The target is a CheW-like domain-containing protein from Bdellovibrionales.

Target sequence: MFHEGRLKVHSEDNNTPAPAESKVSSIAERYLEIALGSEKYALPLLRVREVIAPPKVTEVPGTPAYYVGMMNLRGQVLSVIDLRKRLNITPKQEGQEAVVILEFDDVSIGAFVDSVNKVLSFSGSEVSAPPPNLNKTSAHVVGIYQSEENLVSILALEKLLDLPKIASHAA

Starting minibinder: SLDEKKYITGYLISEVQRGFVILKRPQTEDPDERMAIVLEQLKKIVGDEELVLTAYEAIGNRYEGDFEDSKGEKYVLIFYIPN

The predicted pose of the binder on its target:
């Protein structure tokens, strides 16, 4: 199965070779650490299609403030949101701003972030429940991962993004 | 702006650096061959001819690869190869 530093993985319409269960668990527990303002957040890596430089975005009247607009990515029209605005966080004035292209079962969405920092790998035993105050101000966090120097909030992406509503603006 | 018939953009992440990288587009559909072509280019970008691919996952045209250089530094490359 794994050959000299390779793992062969079939496309979404083929059976997956029976990989070692520990390897599959490690992949499922990987996260992309991003910055929103001065705060650190984590996104499931399996939901990340790509990271791009900020694109040209076409504004759409009558959408929420966090809805940046639509972009054309290789002929696919995608909704683009601003996660800083979605969470009422002031954007950082400096940094390597990026757009993370997120893939869900039947929709793709672009999300502005202040930076993409690193890949985190952690098990569920390393995740704490979010504090009650955090639930009041950021109801879209499912857990907290504490590293040596930083707290990282794990985003509940599907709840945060209200995918049917956001996708309808690009239709 | 980039000619996506010839080039793709990836995002490279490690403990010491992160950023966009420009790669020559693999001209094959086979995921293993695509990763071999990408690895050879990453050796030059990272500056380590002993860089190895330790694992990868491909879902459709979306790829994530894990690499390790001769000093034990670990890298993740995220990229998408358009149709």
């Amino acid at each position: 199965m794994f050959h000299e530093g390779r793992l062969k993985v079939h496309s979404e319409d083929n059976n997956t070779p029976a990989p070692a269960e520990s390897k599959v668990s490690s992949i499922a527990e990987r996260y992309l650490e991003i910055a929103l303002g001065s705060e650190k957040y984590a996104l499931p890596l399996l939901r990340v299609r790509e990271v791009i430089a900020p694109p040209k975005v076409t504004e759409v009247p009558g959408t929420p403030a966090y809805y940046v607009g639509m972009m054309n990515l290789r002929g696919q029209v995608l909704s683009v949101i601003d996660l800083r605005k979605r969470l009422n966080i002031t954007p950082k004035q400096e940094g390597q701003e990026a757009v993370v292209i997120l893939e869900f079962d039947d929709v793709s969405i672009g999300a502005f972030v202040d930076s993409v920092n690193k890949v985190l790998s952690f098990s569920g035993s390393e995740v704490s429940a979010p504090p009650p105050n955090l639930n009041k101000t950021s109801a879209h966090v499912v857990g907290i991962y504490q590293s040596e120097e930083n707290l990282v909030s794990i985003l509940a992406l599907e709840k945060l993004l209200d995918l049917p509503k956001i996708a309808s603006h690009a239709a | 702006s980039l000619d996506e018939k010839k080039y793709i953009t990836g995002y490279l992440i490690s403990e010491v650096q992160r950023g966009f990288v420009i790669l020559k587009r693999p001209q094959t559909e086979d995921p293993d061959e695509r990763m071999a072509i990408v690895l050879e280019q990453l050796k030059k970008i990272v500056g380590d001819e002993e860089l190895v691919l330790t694992a990868y996952e491909a879902i459709g045209n979306r790829y994530e690869g894990d690499f390790e250089d001769s000093k034990g530094e670990k890298y993740v490359l995220i990229f998408y190869i358009p149709n």

Every structure and every verdict on binding here comes from computed prediction, not measurement.

## Lysine at position 11

What happens when the binder's first strand takes the mutation Y11K? The modelled interface deteriorates sharply. In the starting design, our baseline, Y11 rests against target V51 and V116 and hydrogen-bonds to the V116 backbone. The lysine variant cannot be placed reliably, perhaps because a flexible, charged chain is poor cover for two greasy valines.

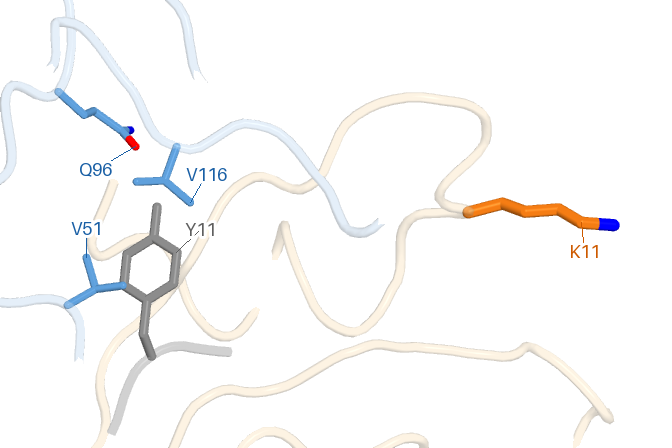
Y11K laid onto the baseline pose near target V51, Q96 and V116, with the old side chain gray, the new one orange and target residues blue. The close-ups each come from a single predicted structure, whose polar contacts are dashed; a bond that most other predictions lack is treated as absent in the text.

## Arginine at position 80

How does Y80R, in the binder's fifth strand, fare? It is strongly disfavored by the calculation. Y80 lies against target R49, E50 and R74, and without it the binder's position becomes uncertain. Arginine could in principle pair with E50, but it also brings positive charge toward two target arginines, whose flat ends probably prefer an aromatic neighbor.

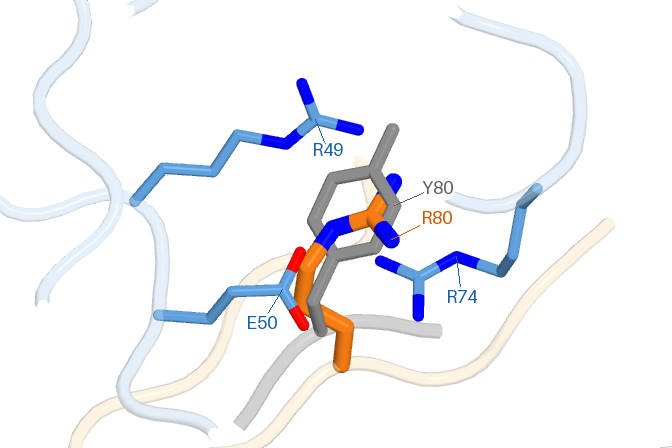
Y80R beside target R49, E50 and R74.

## Tryptophan at position 13

Is there room for I13W in the first strand? Predicted affinity is lower. Binder I13 touches target K118 and V119, whereas the tryptophan variant finds no dependable placement. Both side chains are hydrophobic, so the likely difficulty is fitting a broad, rigid ring system where a compact branch sat.

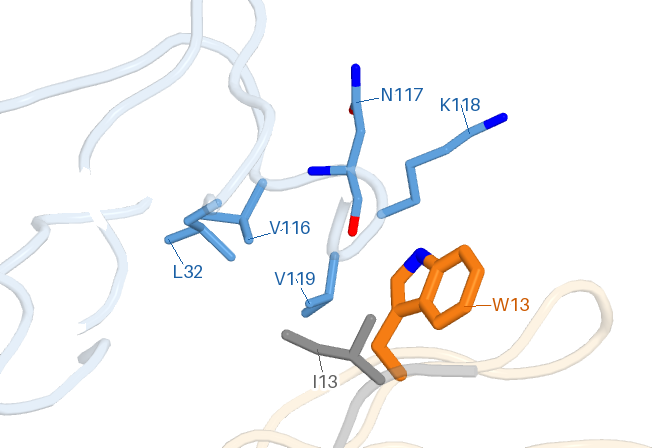
I13W with target L32, V116, N117, K118 and V119.

## Glutamine at position 53

What does L53Q do in the binder's third strand? It is predicted to destabilize the complex severely. L53 only grazes target R6, so its contacts do not explain why the variant's docking becomes unreliable. Leucine may support the binder's own fold in a way that polar glutamine cannot.

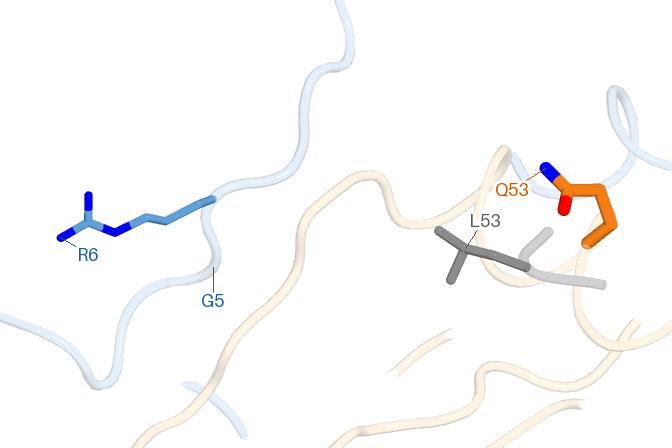
L53Q near target G5 and R6.

## Arginine at position 11

Can Y11R stand in for the tyrosine? The predicted effect is strongly negative. Arginine has a flat end and can donate hydrogen bonds, yet no trustworthy arrangement replaces the tyrosine's hold on target V51 and V116. As with lysine, a charged chain seems a poor substitute for the ring.

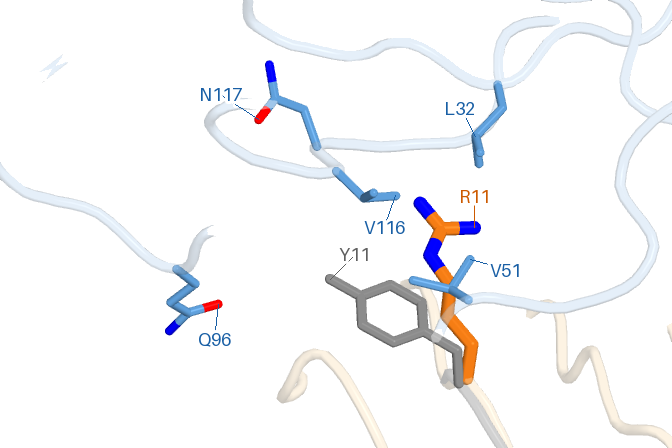
Y11R laid onto the baseline pose near target L32, V51, Q96, V116 and N117.

## Isoleucine at position 76

Does V76I, in the fifth strand, make a difference? Predicted affinity is essentially unchanged. Isoleucine meets target V119 just as valine does, and its extra carbon brings no new partner. Either branched hydrophobic side chain appears adequate, and the baseline keeps V76.

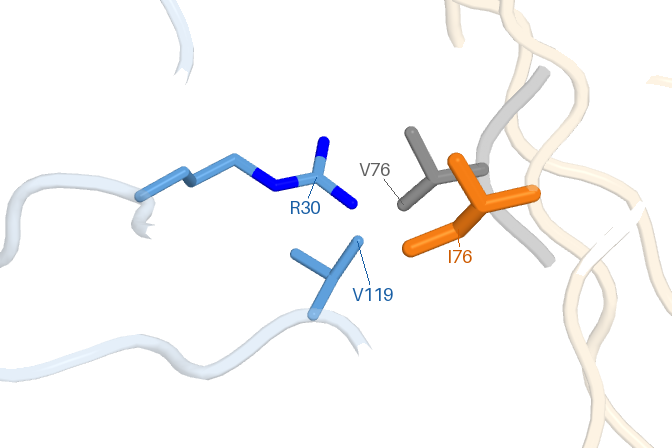
V76I with target R30 and V119.

## Leucine at position 11

Is the hydrophobic mutation Y11L enough for this site? The calculation disfavors it heavily. Leucine should suit target V51 and V116 chemically, but the binder again has no well-defined position. Charge therefore cannot be the whole explanation at position 11. Leucine lacks the tyrosine's reach, flat face and hydroxyl, any of which may matter.

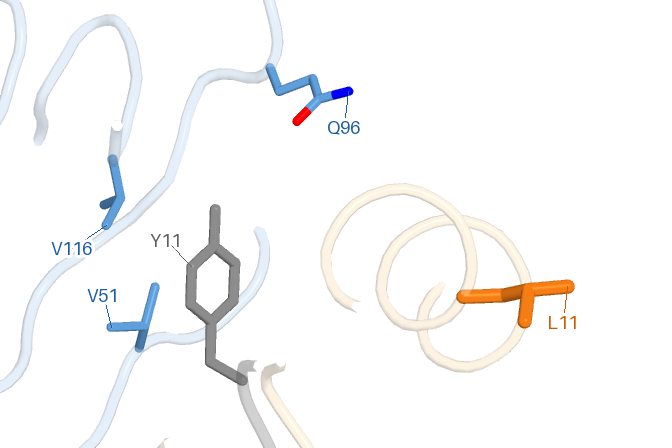
Y11L laid onto the baseline pose near target V51, Q96 and V116.

## Glutamate at position 54

What comes of adding a charge to the third strand with T54E? The predicted effect is neutral. Binder T54 brushes target R6, and glutamate forms no lasting contact with the target, so a possible salt bridge goes unrealized. The starting design remains the baseline.

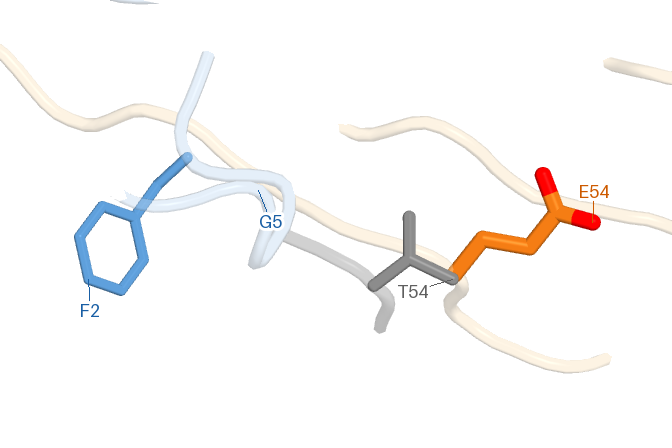
T54E near target F2 and G5.

## Lysine at position 18

Does R18K, which keeps the charge in the second strand, matter? The modelled interface improves. Binder R18 leans on target N117 and hydrogen-bonds to the backbones of V116 and N117. K18 keeps the V116 backbone bond and now hydrogen-bonds to N117 itself. Its smaller charged tip may fit this strand of the target more easily. R18K enters the baseline.

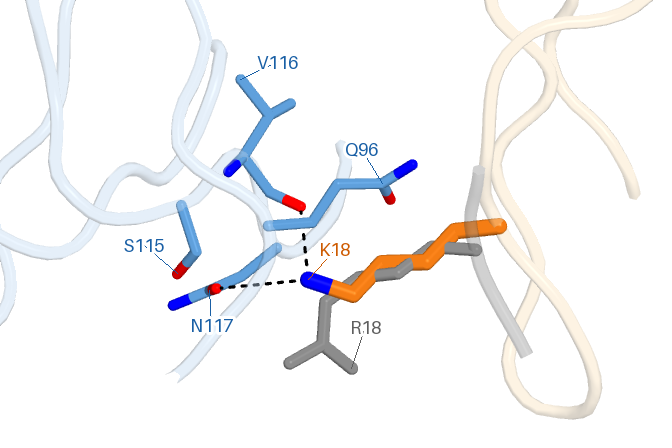
R18K with target Q96, S115, V116 and N117.

## Proline at position 57

How does a binder loop respond to E57P? The mutation is predicted to stabilize the complex. E57 touches target G5 and R6 and forms a salt bridge with R6, while proline has no persistent partner. The binder shifts, bringing its I13 against target V119 and drawing its E64 away from target L45.

Proline restricts the backbone, so a stiffer loop or the new seating may outweigh the lost charge pair. The baseline becomes R18K+E57P.

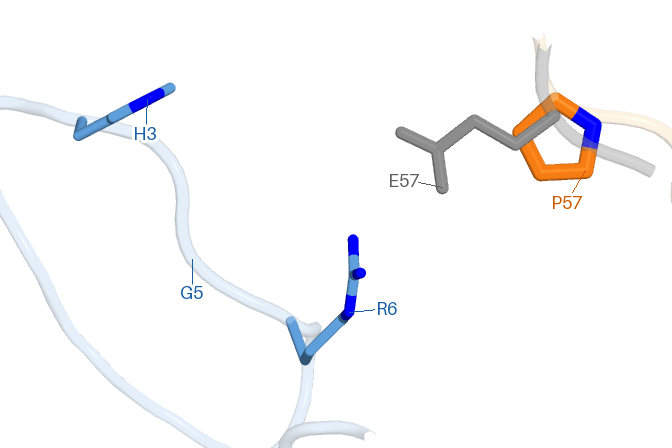
E57P near target H3, G5 and R6.

## Asparagine at position 14

What follows from the small polar exchange S14N in a binder loop? Predicted affinity is much lower. Neither residue holds a contact with the target, but the binder moves. Its Y11 regains a hydrogen bond to the target V116 backbone, while K18 loses its own bond there and I13 leaves target V119. The effect is probably indirect, through the shape of the loop between these binder residues. S14 stays.

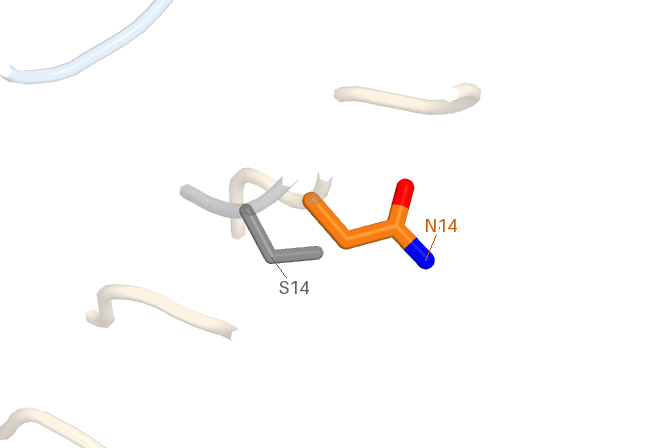
S14N, with no target residue close enough to be drawn.

## Glutamine at position 11

Could the polar but uncharged Y11Q serve? It is predicted to destabilize the complex greatly, and its placement is unreliable. In the current baseline, Y11 covers target V51 and V116 without the earlier hydrogen bond. With lysine, arginine, leucine and glutamine all disfavored, the aromatic ring is the likeliest missing ingredient.

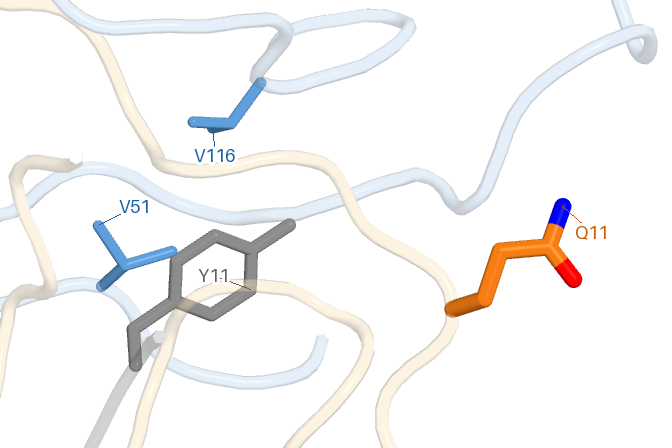
Y11Q laid onto the baseline pose near target V51 and V116.

## Phenylalanine at position 64

What if the fourth strand trades a charge for a ring, with E64F? The predicted effect is positive. Binder E64 forms a salt bridge with target R30, whereas F64 nestles against target I27, L45 and V48. Covering this hydrophobic patch plausibly pays more than an exposed charge pair.

The binder also resettles: P57 reaches target I27, I59 meets target L46, and R62 moves a backbone hydrogen bond from target L45 to L46, while I13 loses target V119. The baseline is now R18K+E57P+E64F.

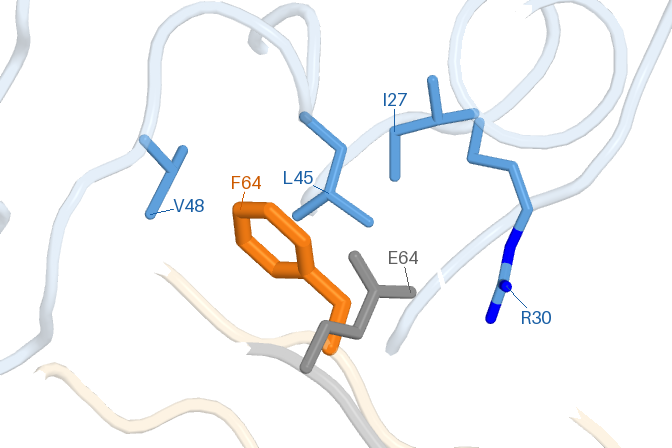
E64F with target I27, R30, L45 and V48.

## Valine at position 59

Does shortening a loop side chain with I59V change anything? The calculation has no real preference. Valine touches target L46 as isoleucine does, suggesting that this contact does not depend on the extra carbon. The baseline retains I59.

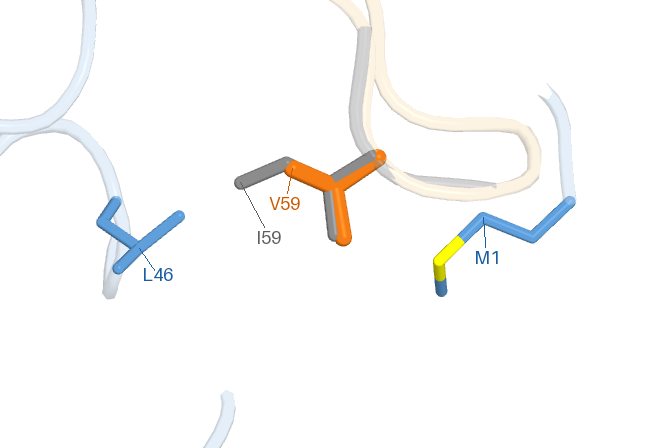
I59V near target M1 and L46, with the old binder laid onto the new pose.

## Arginine at position 78

How is I78R received in the fifth strand? The modelled interface deteriorates markedly. Binder I78 lightly touches target L32, L45 and the stretch from V48 to V51. Arginine presses against R49 and hydrogen-bonds to the V48 and R49 backbones, but the binder shifts. Although I59 gains target I27, P57 loses it, R62 leaves target E103 and F64 leaves target V48.

The new hydrogen bonds apparently cannot repay the cost of lodging a long, charged chain in largely hydrophobic surroundings.

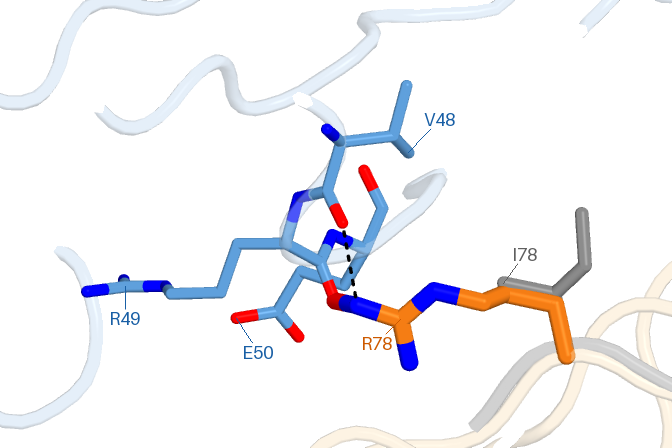
I78R with target V48, R49 and E50, the old binder laid onto the new pose.

## Glutamate at position 13

What does a negative charge do in the first strand, with I13E? Predicted affinity falls a long way. Binder I13 lies along target K118, and glutamate touches both N117 and K118 without forming a salt bridge. It may be shielded from water with nothing to compensate. Taken with I13W, this points to a moderately sized nonpolar side chain here.

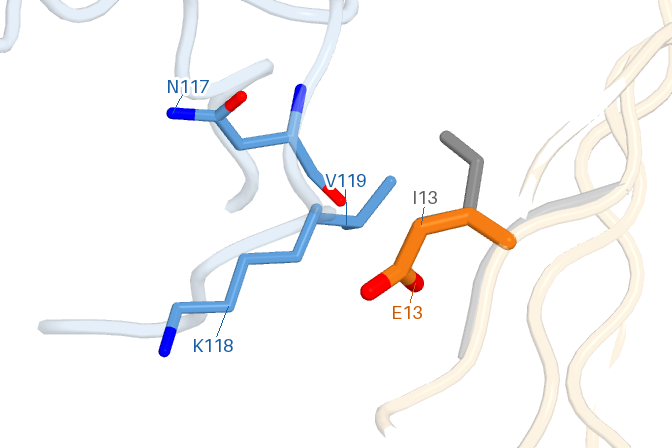
I13E near target N117, K118 and V119, with the old binder laid onto the new pose.

## Glutamine at position 20

Can the second strand accommodate F20Q? The modelled interface is about as good as before. Binder F20 lies across target V51, I52 and A53. Glutamine gives up V51, keeps the other two and adds a hydrogen bond to the A53 backbone, which may offset the lost ring. The baseline keeps F20.

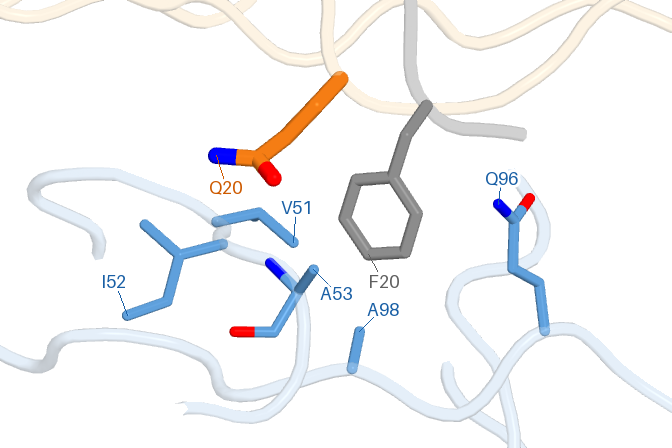
F20Q with target V51, I52, A53, Q96 and A98.

## Leucine at position 20

And what of F20L at the same site? Predicted affinity holds roughly level. The binder shifts, and leucine touches target I52 and A53 but not V51. Since leucine manages without glutamine's hydrogen bond, neither that bond nor the ring appears essential. The baseline is unchanged.

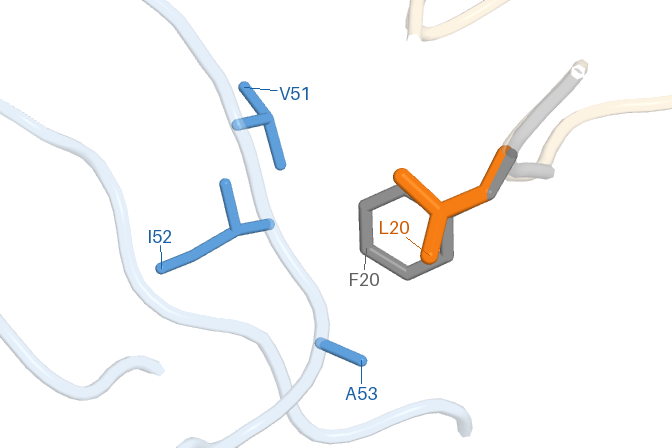
F20L near target V51, I52 and A53, with the old binder laid onto the new pose.

## What the target asks of a binder

The best design overall is R18K+E57P+E64F. Its interface is modelled with confidence, and its predicted affinity is much higher than that of the starting design.

Final sequence: SLDEKKYITGYLISEVQKGFVILKRPQTEDPDERMAIVLEQLKKIVGDEELVLTAYPAIGNRYFGDFEDSKGEKYVLIFYIPN

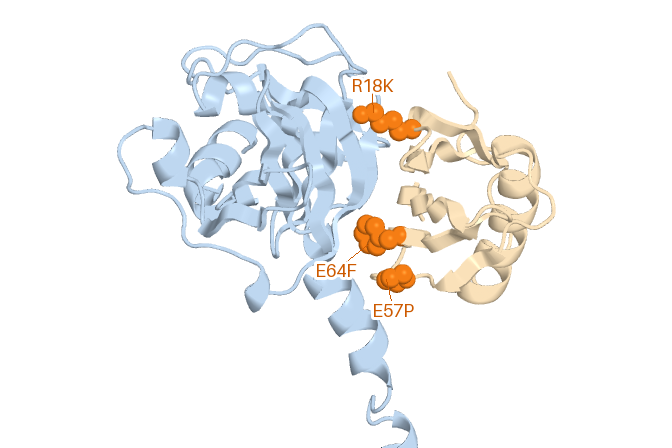
The final complex, with the target pale blue, the binder pale orange and the side chains that differ from the start as orange spheres.

The predictions favor aromatic side chains at three binder positions: Y11 over target V51 and V116, Y80 against target R49, E50 and R74, and F64 on target I27, L45 and V48. They prefer lysine to arginine at 18, for hydrogen bonding to target V116 and N117, and proline to glutamate in the loop at 57. Isoleucine suits 13, beside target K118, and 78, over the largely hydrophobic surface around target V48.

Binder R62 bonds to the target's L46 and V48 backbones, D66 pairs with target R30, and E4 and P82 touch target R74, though no variant tests these. Positions 59 and 76 accept either valine or isoleucine, 20 accepts leucine or glutamine, and 54 tolerates glutamate.

The calculations argue against giving up the ring at 11, putting arginine at 78 or 80, and adding bulk or negative charge at 13. They also favor leaving S14 and L53 alone, although these have little or no contact with the target. Across these variants, well-fitted nonpolar contact and a binder that holds its shape appear to count for more than added charge.